Student: The target is a DUF3224 domain-containing protein from Alphaproteobacteria: MPREIRYQLVFEGKASPDDDMGTRMNIEGEAILQPGTVDADVSAGSATARTVALVENDEFGGFSETGTIIFGGGSLSYASTGEGHLGESPDPKVQLGHVTFRIEGGTGIFTGATGFITSAFTVNEDARVRDSQSAVIFVA

The starting nanobody, numbered sequentially, is: QVQLVESGGALVQPGGSLRLSCAASGFTLSPYFVRWYRQAPGKEREWVAGMMWSADFTSYEDSVKGRFTISRDDARNTVYLQMNSLKPEDTAVYYCNVLFLRQYWGQGTQVTVSS

The predicted pose of the binder on its target:
Amino acid sequence: MPREIRYQLVFEGKASPDDDMGTRMNIEGEAILQPGTVDADVSAGSATARTVALVENDEFGGFSETGTIIFGGGSLSYASTGEGHLGESPDPKVQLGHVTFRIEGGTGIFTGATGFITSAFTVNEDARVRDSQSAVIFVA
Amino acid sequence: QVQLVESGGALVQPGGSLRLSCAASGFTLSPYFVRWYRQAPGKEREWVAGMMWSADFTSYEDSVKGRFTISRDDARNTVYLQMNSLKPEDTAVYYCNVLFLRQYWGQGTQVTVSS
Repeated sequence: MPREIRYQLVFEGKASPDDDMGTRMNIEGEAILQPGTVDADVSAGSATARTVALVENDEFGGFSETGTIIFGGGSLSYASTGEGHLGESPDPKVQLGHVTFRIEGGTGIFTGATGFITSAFTVNEDARVRDSQSAVIFVA
Repeated sequence: QVQLVESGGALVQPGGSLRLSCAASGFTLSPYFVRWYRQAPGKEREWVAGMMWSADFTSYEDSVKGRFTISRDDARNTVYLQMNSLKPEDTAVYYCNVLFLRQYWGQGTQVTVSS
């Protein structure tokens, strides 16, 4: 029977350029796994989950993303489905964005994973990203 | 309202120096990638230099490396392009560009390097 895994996590990360013109960005991020926020075999004793991603900006407020989320028990691979969007917020020093990720697979407990992650996030003056993610995942 | 205003363009002799400024209003420059472009008569606009100071990152087109330096002044919300050892081929209108939601361009400032 397929197993359903859900999470709600906040990742904090940082963007850095991957090219000379700033149209490709590397994102590295981390979420603190408080007790009970994920199943025990998802965390597998790790206090954190990590993200490593590559963002391609279309220079019109849209972007695409591919990446990996690494838990103690395994990893998820994902790609953006449709266009992500980064735009203004009521605070002129903060950008506000959203994107949906399709899960393309995984390792460990996430072998054969499918599902979606929704992301709503902010980018502040220091290029710090605060990313609220909600996930629905199916594994075999 | 987001605005970029370049200044500092002038006529200089070959081997001279000039500093261009790009002052921003309506937003804070520091988290964004700021770029300098130039366009010579009859040529396409070309990228010159870029900076994202929140990531401590600068980059330069090969022909200007060692001669041009991009820098910033956080208090004035301004990015500079220091141009040294200027050559006639540096003659162009210089534009500031920011990637914030979408591209924003200044109106340009004319640099002429001639005897």

Tutor: Every structure and effect on binding here is a computed prediction, not a measurement.

Student: Is predicted binding lower or higher after R35Y, S54N and L99Y?

Tutor: Much lower, with no reliable pose. In the starting design, Arg35 hydrogen-bonds to the backbone of target Met21, Ser54 touches target Asp126, and Leu99 rests against target Asn57 and Glu59. The bulky tyrosines may not fit, but any of the mutations could be responsible.

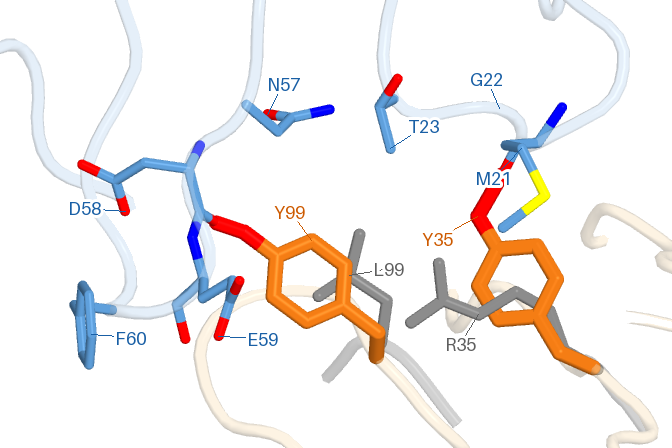
L99Y and R35Y near target Met21, Asn57 and Glu59, with old side chains gray, new ones orange and target residues blue. Each close-up shows one of several predicted models, with close polar atoms joined by dashes; the text follows the consensus of the predictions, so the two can differ.

Student: Do S54D, F57I and L99T tend to improve or spoil modelled binding?

Tutor: They spoil it badly, leaving the placement uncertain. Asp54 could repel target Asp126, while the smaller isoleucine and threonine may weaken the packing that Phe57 makes with target Pro17 and Leu99 with target Glu59.

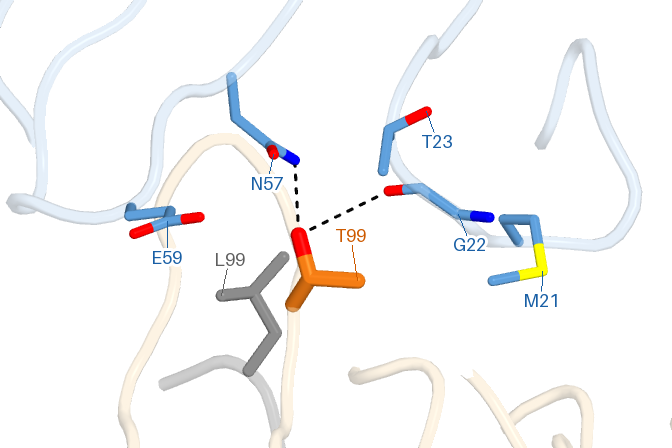
L99T near target Asn57 and Glu59.

Student: Does Y32N, F33S, S59N show enhanced predicted affinity over the incumbent?

Tutor: No, greatly diminished, without a dependable pose. Tyr32 lies against target Gln95, Phe33 covers target Pro17, Met21 and Gly22, and Ser59 bonds to the backbone of target Asp20. Small polar residues probably cannot replace the rings' broad surfaces.

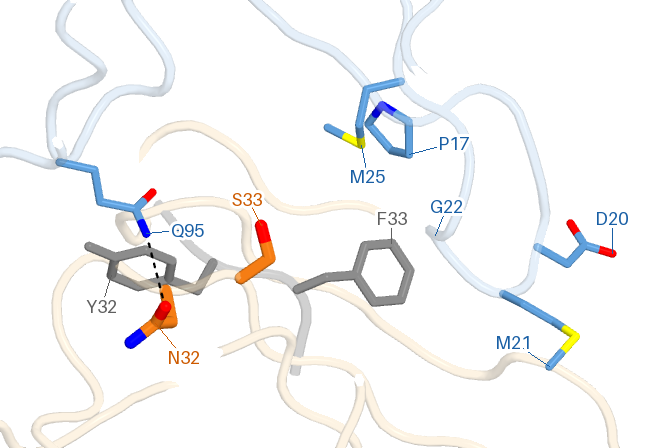
F33S and Y32N near target Pro17, Met21 and Gln95.

Student: Where does predicted binding go with S59K and L101R?

Tutor: Lower. Arg101, in CDR3, gains a salt bridge to target Glu65 and packing that includes target Phe63 and Leu86, but loses the backbone bond Leu101 makes with target Gly61. Lys59 gives up the hydrogen bond to target Asp20, and Gln103 leaves target Glu59. The new contacts apparently cannot repay these losses.

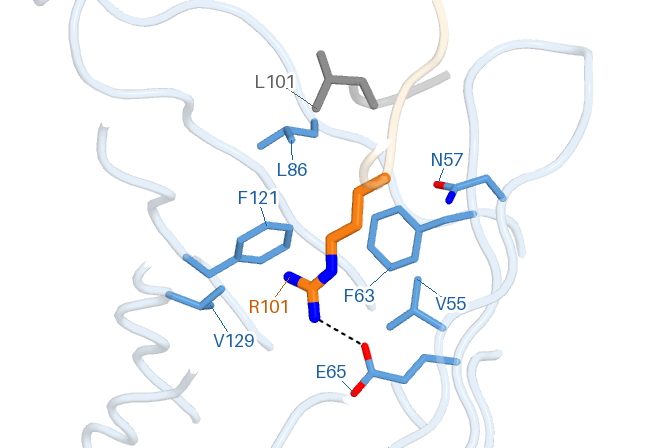
L101R near target Phe63, Glu65 and Leu86, with the old binder laid onto the new pose.

Student: Are A55L, F57I and L99F expected to help or harm binding?

Tutor: To harm it severely, and no clear pose emerges. Ala55 only grazes target Ala15, Ser16 and Pro17. Enlarging it and Leu99 may cause crowding, while Ile57 removes the ring that meets target Pro17.

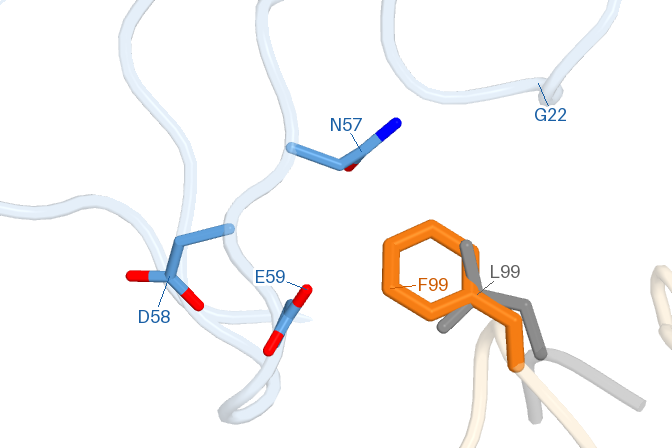
L99F near target Asn57 and Glu59.

Student: Is computed affinity enhanced by S54A and L101G?

Tutor: Yes, and this becomes the incumbent. Gly101 gives up leucine's packing on target Gly87 but keeps the backbone bond to target Gly61. In CDR2, Ala54 still touches target Asp126 and adds packing on target Ala127 and a backbone bond to target Lys14, while Ala55 settles against target Ser16. Smaller residues may let the loops seat better, though either mutation could supply the gain.

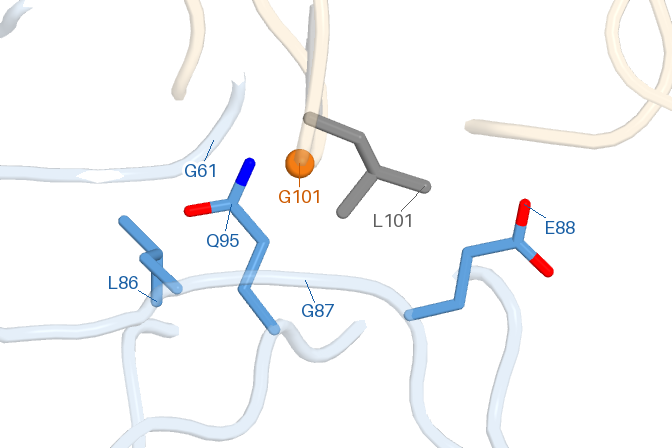
L101G near target Gly61 and Gly87.

Student: Is predicted binding higher or lower after L99S and G101H?

Tutor: Lower. Ser99 loses leucine's contacts with target Asn57 and Glu59, and His101 only brushes target Gly61, without the backbone bond. Gln103 also loses its hydrogen bond to target Glu59. Thr28 gains one to target Pro92, but CDR3 seems to have loosened.

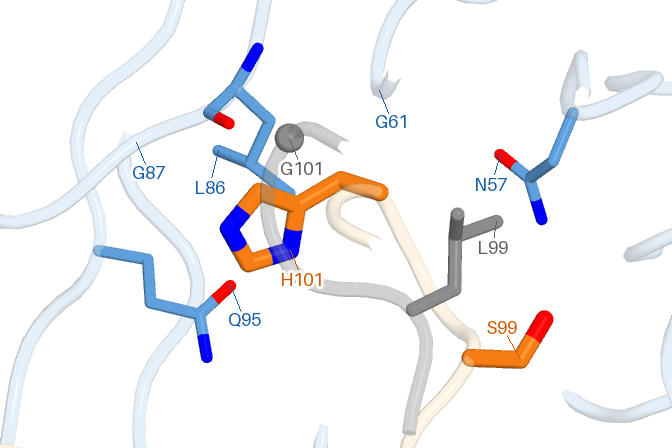
G101H and L99S near target Asn57 and Gly61, with the old binder laid onto the new pose.

Student: Do L29F, A55S and Q103S improve or spoil modelled binding?

Tutor: They improve it, and all are carried forward. Like glutamine, Ser103 hydrogen-bonds to target Glu59, but it adds a backbone-to-backbone bond, perhaps because a shorter side chain lets the chains approach. Leu99 also reaches target Thr23. Position 29 has no lasting contact before or after, and Ser55 leaves target Ser16, so the contacts point to Ser103 without isolating it.

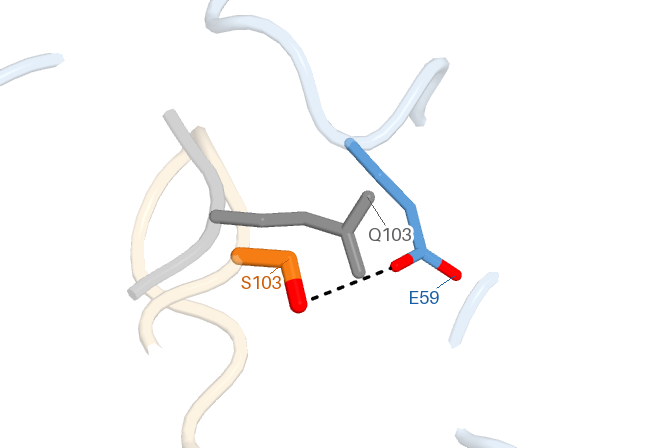
Q103S beside target Glu59.

Student: Does P31E, F33P, F57E beat the incumbent in predicted affinity?

Tutor: No, it falls far short, with no trustworthy pose. Pro31 packs against target Gln95, and both phenylalanines against target Pro17. Removing those rings and adding negative charge probably suits this acidic surface poorly.

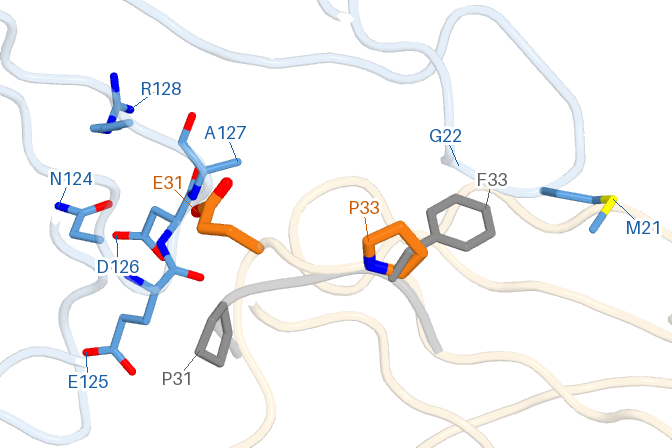
P31E and F33P near target Met21, Glu125 and Asp126, with the variant laid onto the earlier pose.

Student: Do S30D and G101R raise or lower predicted binding?

Tutor: They lower it sharply. Arg101 keeps the bond to target Gly61 and gains a salt bridge to target Glu88, but Phe100 loses its packing there and Pro31 leaves target Gln95. Asp30 touches target Glu125 as serine does, but now like charges meet. Repulsion and displaced neighbors plausibly outweigh the bridge.

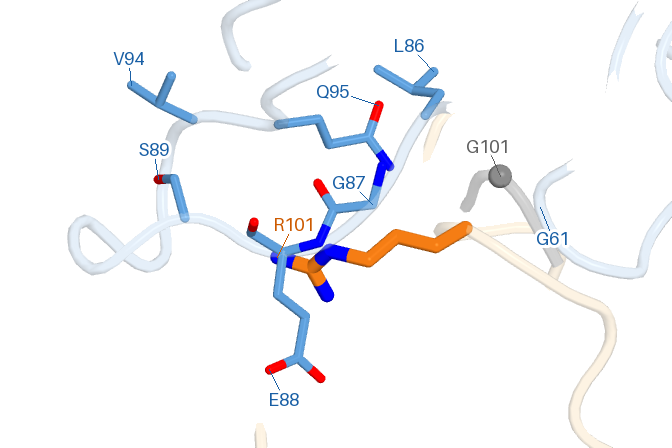
G101R near target Gly61, Gly87 and Glu88.

Student: Do L99P and S103I help or hurt in the model?

Tutor: They hurt binding greatly. Pro99 loses leucine's packing on target Thr23, Asn57 and Glu59. Ile103 touches that glutamate without serine's hydrogen bonds. Phe100 and Arg102 also lose contacts, suggesting a disturbed CDR3, for which new bonds from Thr28 to target Pro92 do not compensate.

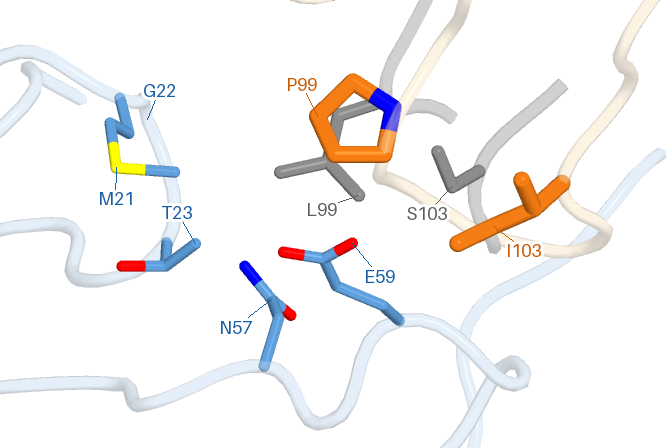
L99P and S103I near target Thr23, Asn57 and Glu59.

Student: Is expected affinity enhanced with S30E, R35M and F57Y?

Tutor: No, much diminished, and the pose is unresolved. In the incumbent, Arg35 bonds to target Met21 and forms a salt bridge with target Glu59, neither of which methionine's side chain can reproduce. Glu30 may also repel target Glu125, so Tyr57, by target Pro17, cannot be judged separately.

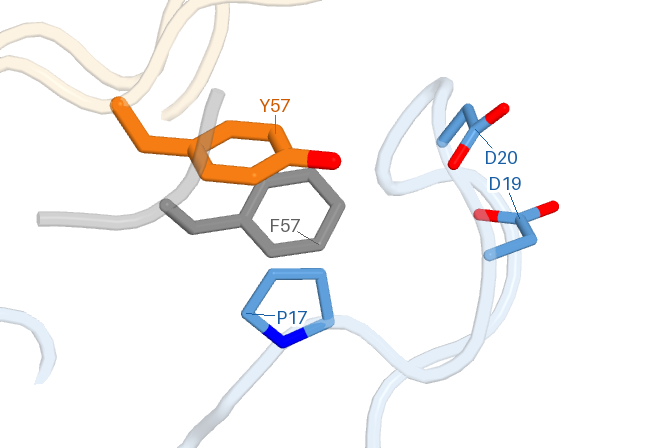
F57Y near target Pro17, Asp19 and Asp20.

Student: Is predicted binding lower or higher after S30Y and R35M?

Tutor: Far lower, again without a credible pose. Position 30 stays neutral this time, which strengthens the suspicion that losing Arg35 matters. Still, tyrosine could crowd target Glu125, where the small serine fits.

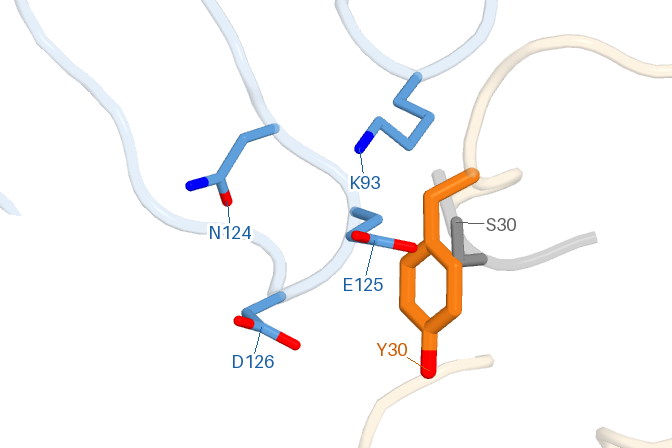
S30Y near target Lys93 and Glu125, with the variant laid onto the earlier pose.

Student: Do F33N and G101H improve or spoil computed binding?

Tutor: They spoil it heavily, and the binder finds no definite placement. Asparagine removes the ring covering target Pro17 and Met21, while histidine adds bulk where Gly101 bonds to target Gly61. Both may contribute.

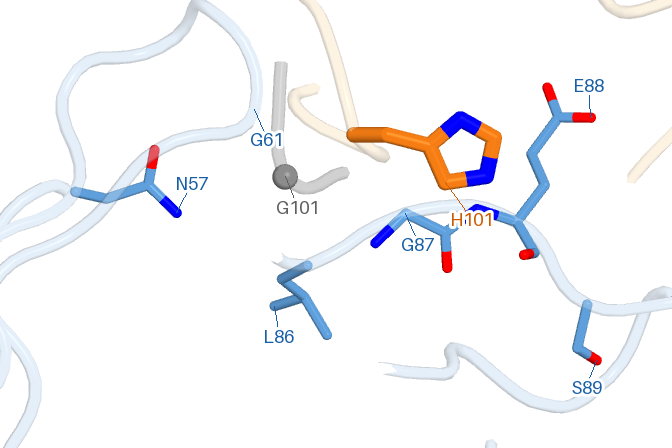
G101H near target Gly61, Leu86 and Gly87, with the variant laid onto the earlier pose.

Student: Does S59E, F100M, Y104L show enhanced predicted affinity?

Tutor: No, strongly diminished, with no reliable pose. Replacing Ser59 with glutamate threatens its bond to target Asp20 and could cause repulsion. Phe100 packs on target Gly87, Glu88 and Gln95, while Tyr104 scarcely meets that glutamate. The cost of changing either ring is unclear.

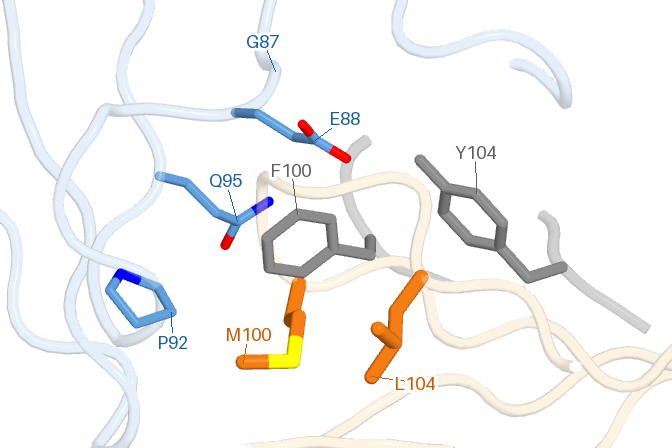
F100M and Y104L near target Glu88 and Gln95.

Student: Which way does predicted binding move with T28A, Y32R and F100S?

Tutor: Higher, making this the incumbent. Neither Thr28 nor Tyr32 holds a steady contact beforehand. Now Ala28 bonds backbone to backbone with target Pro92 and touches target Lys93. Arg32 forms a salt bridge with target Glu88, bonds to the backbone of target Pro92 and packs on target Gln95. Ser100 trades phenylalanine's packing for hydrogen bonds to that same Glu88 and Gln95. Polar partners seem to suit this patch, though the credit cannot be divided.

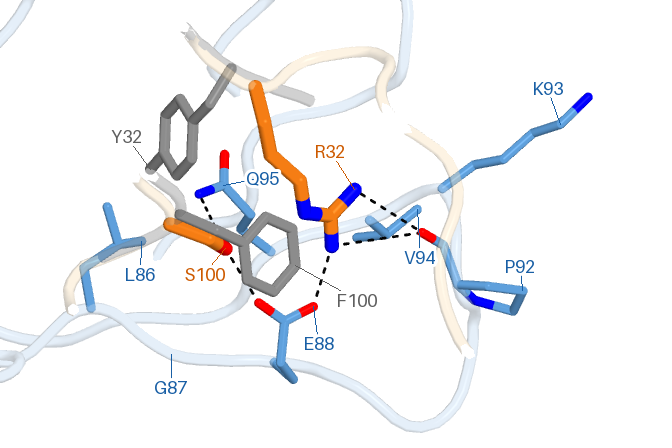
F100S and Y32R near target Glu88, Pro92 and Gln95.

Student: Are F33N, L99I and S103N expected to improve or spoil binding?

Tutor: To spoil it badly, leaving no dependable pose. Asn33 again removes the ring over target Pro17 and Met21. The other mutations are conservative, but may disturb the contacts Leu99 and Ser103 make with target Glu59.

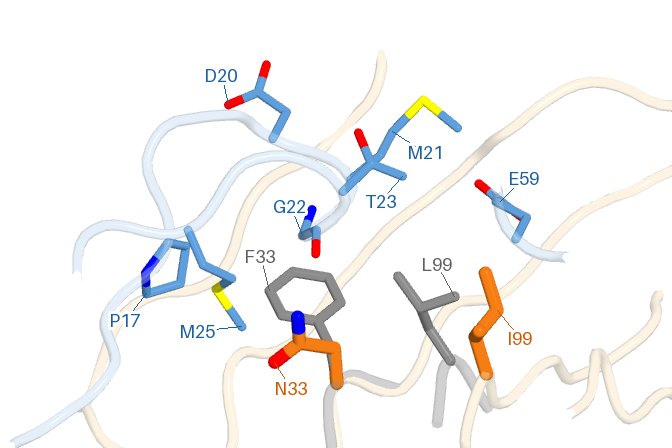
L99I and F33N near target Pro17, Met21 and Glu59, with the variant laid onto the earlier pose.

Student: Do F27L, R35L and G101A enhance predicted affinity over the incumbent?

Tutor: No, it drops steeply and the placement is uncertain. Leucine cannot supply Arg35's polar links to target Met21 and Glu59, a likely cause. Phe27 only skims target Glu88 and Pro92, and whether Ala101 alone would fit by target Gly61 remains unknown.

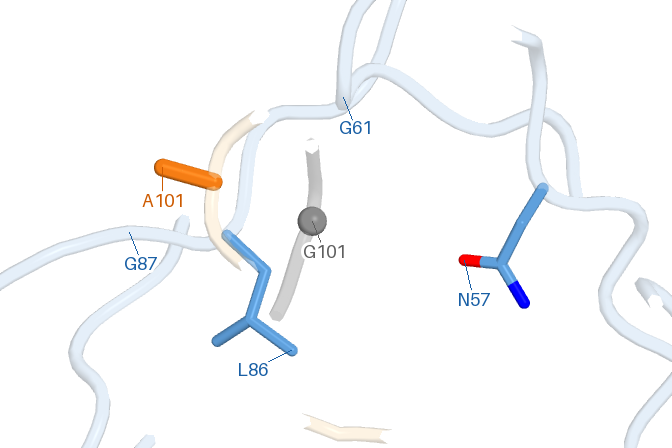
G101A near target Gly61, Leu86 and Gly87.

Student: Which design is best overall?

Tutor: The one carrying T28A, L29F, Y32R, S54A, A55S, F100S, L101G and Q103S, predicted to bind far better than the start, with a confident interface: QVQLVESGGALVQPGGSLRLSCAASGFAFSPRFVRWYRQAPGKEREWVAGMMWASDFTSYEDSVKGRFTISRDDARNTVYLQMNSLKPEDTAVYYCNVLSGRSYWGQGTQVTVSS

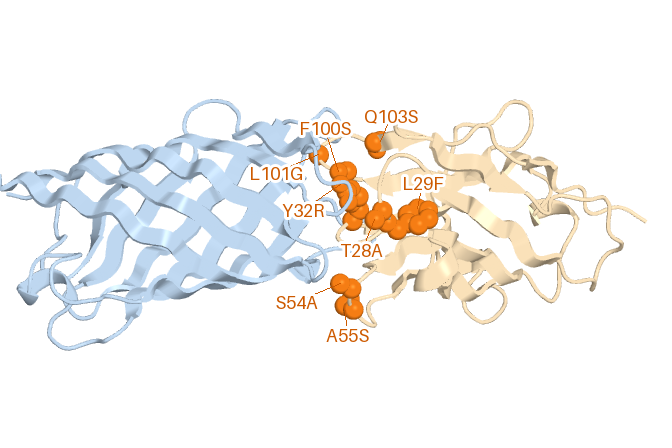
The final complex, target pale blue and binder pale orange, with side chains that differ from the start as orange spheres.

Student: What does this target want from a binder?

Tutor: The predictions favor a nonpolar cover over target Pro17, Met21 and Met25, supplied by Phe33, Tyr37, Trp47, Met52 and Phe57, with Leu99 against target Thr23 and Glu59. They favor arginines at 35 and 32, paired with target Glu59 and Glu88.

Elsewhere they favor small residues, mostly making hydrogen bonds: Ser30 to target Glu125, Ser59 to target Asp20, Ser100 to target Glu88 and Gln95, and Ser103 to target Glu59. Ala28 and Gly101 bond through their backbones to target Pro92 and Gly61, and Ala54 fits beside target Asp126.

They argue against acidic residues at 30, 54 and 59, which face the target's own acids, and against bulk at 101, even when it brings a salt bridge. Every candidate replacing Phe33, Arg35, Phe57, Ser59 or Leu99 fares worse. Since mutations always come in groups, these preferences are inferences, but the predictions favor keeping those residues.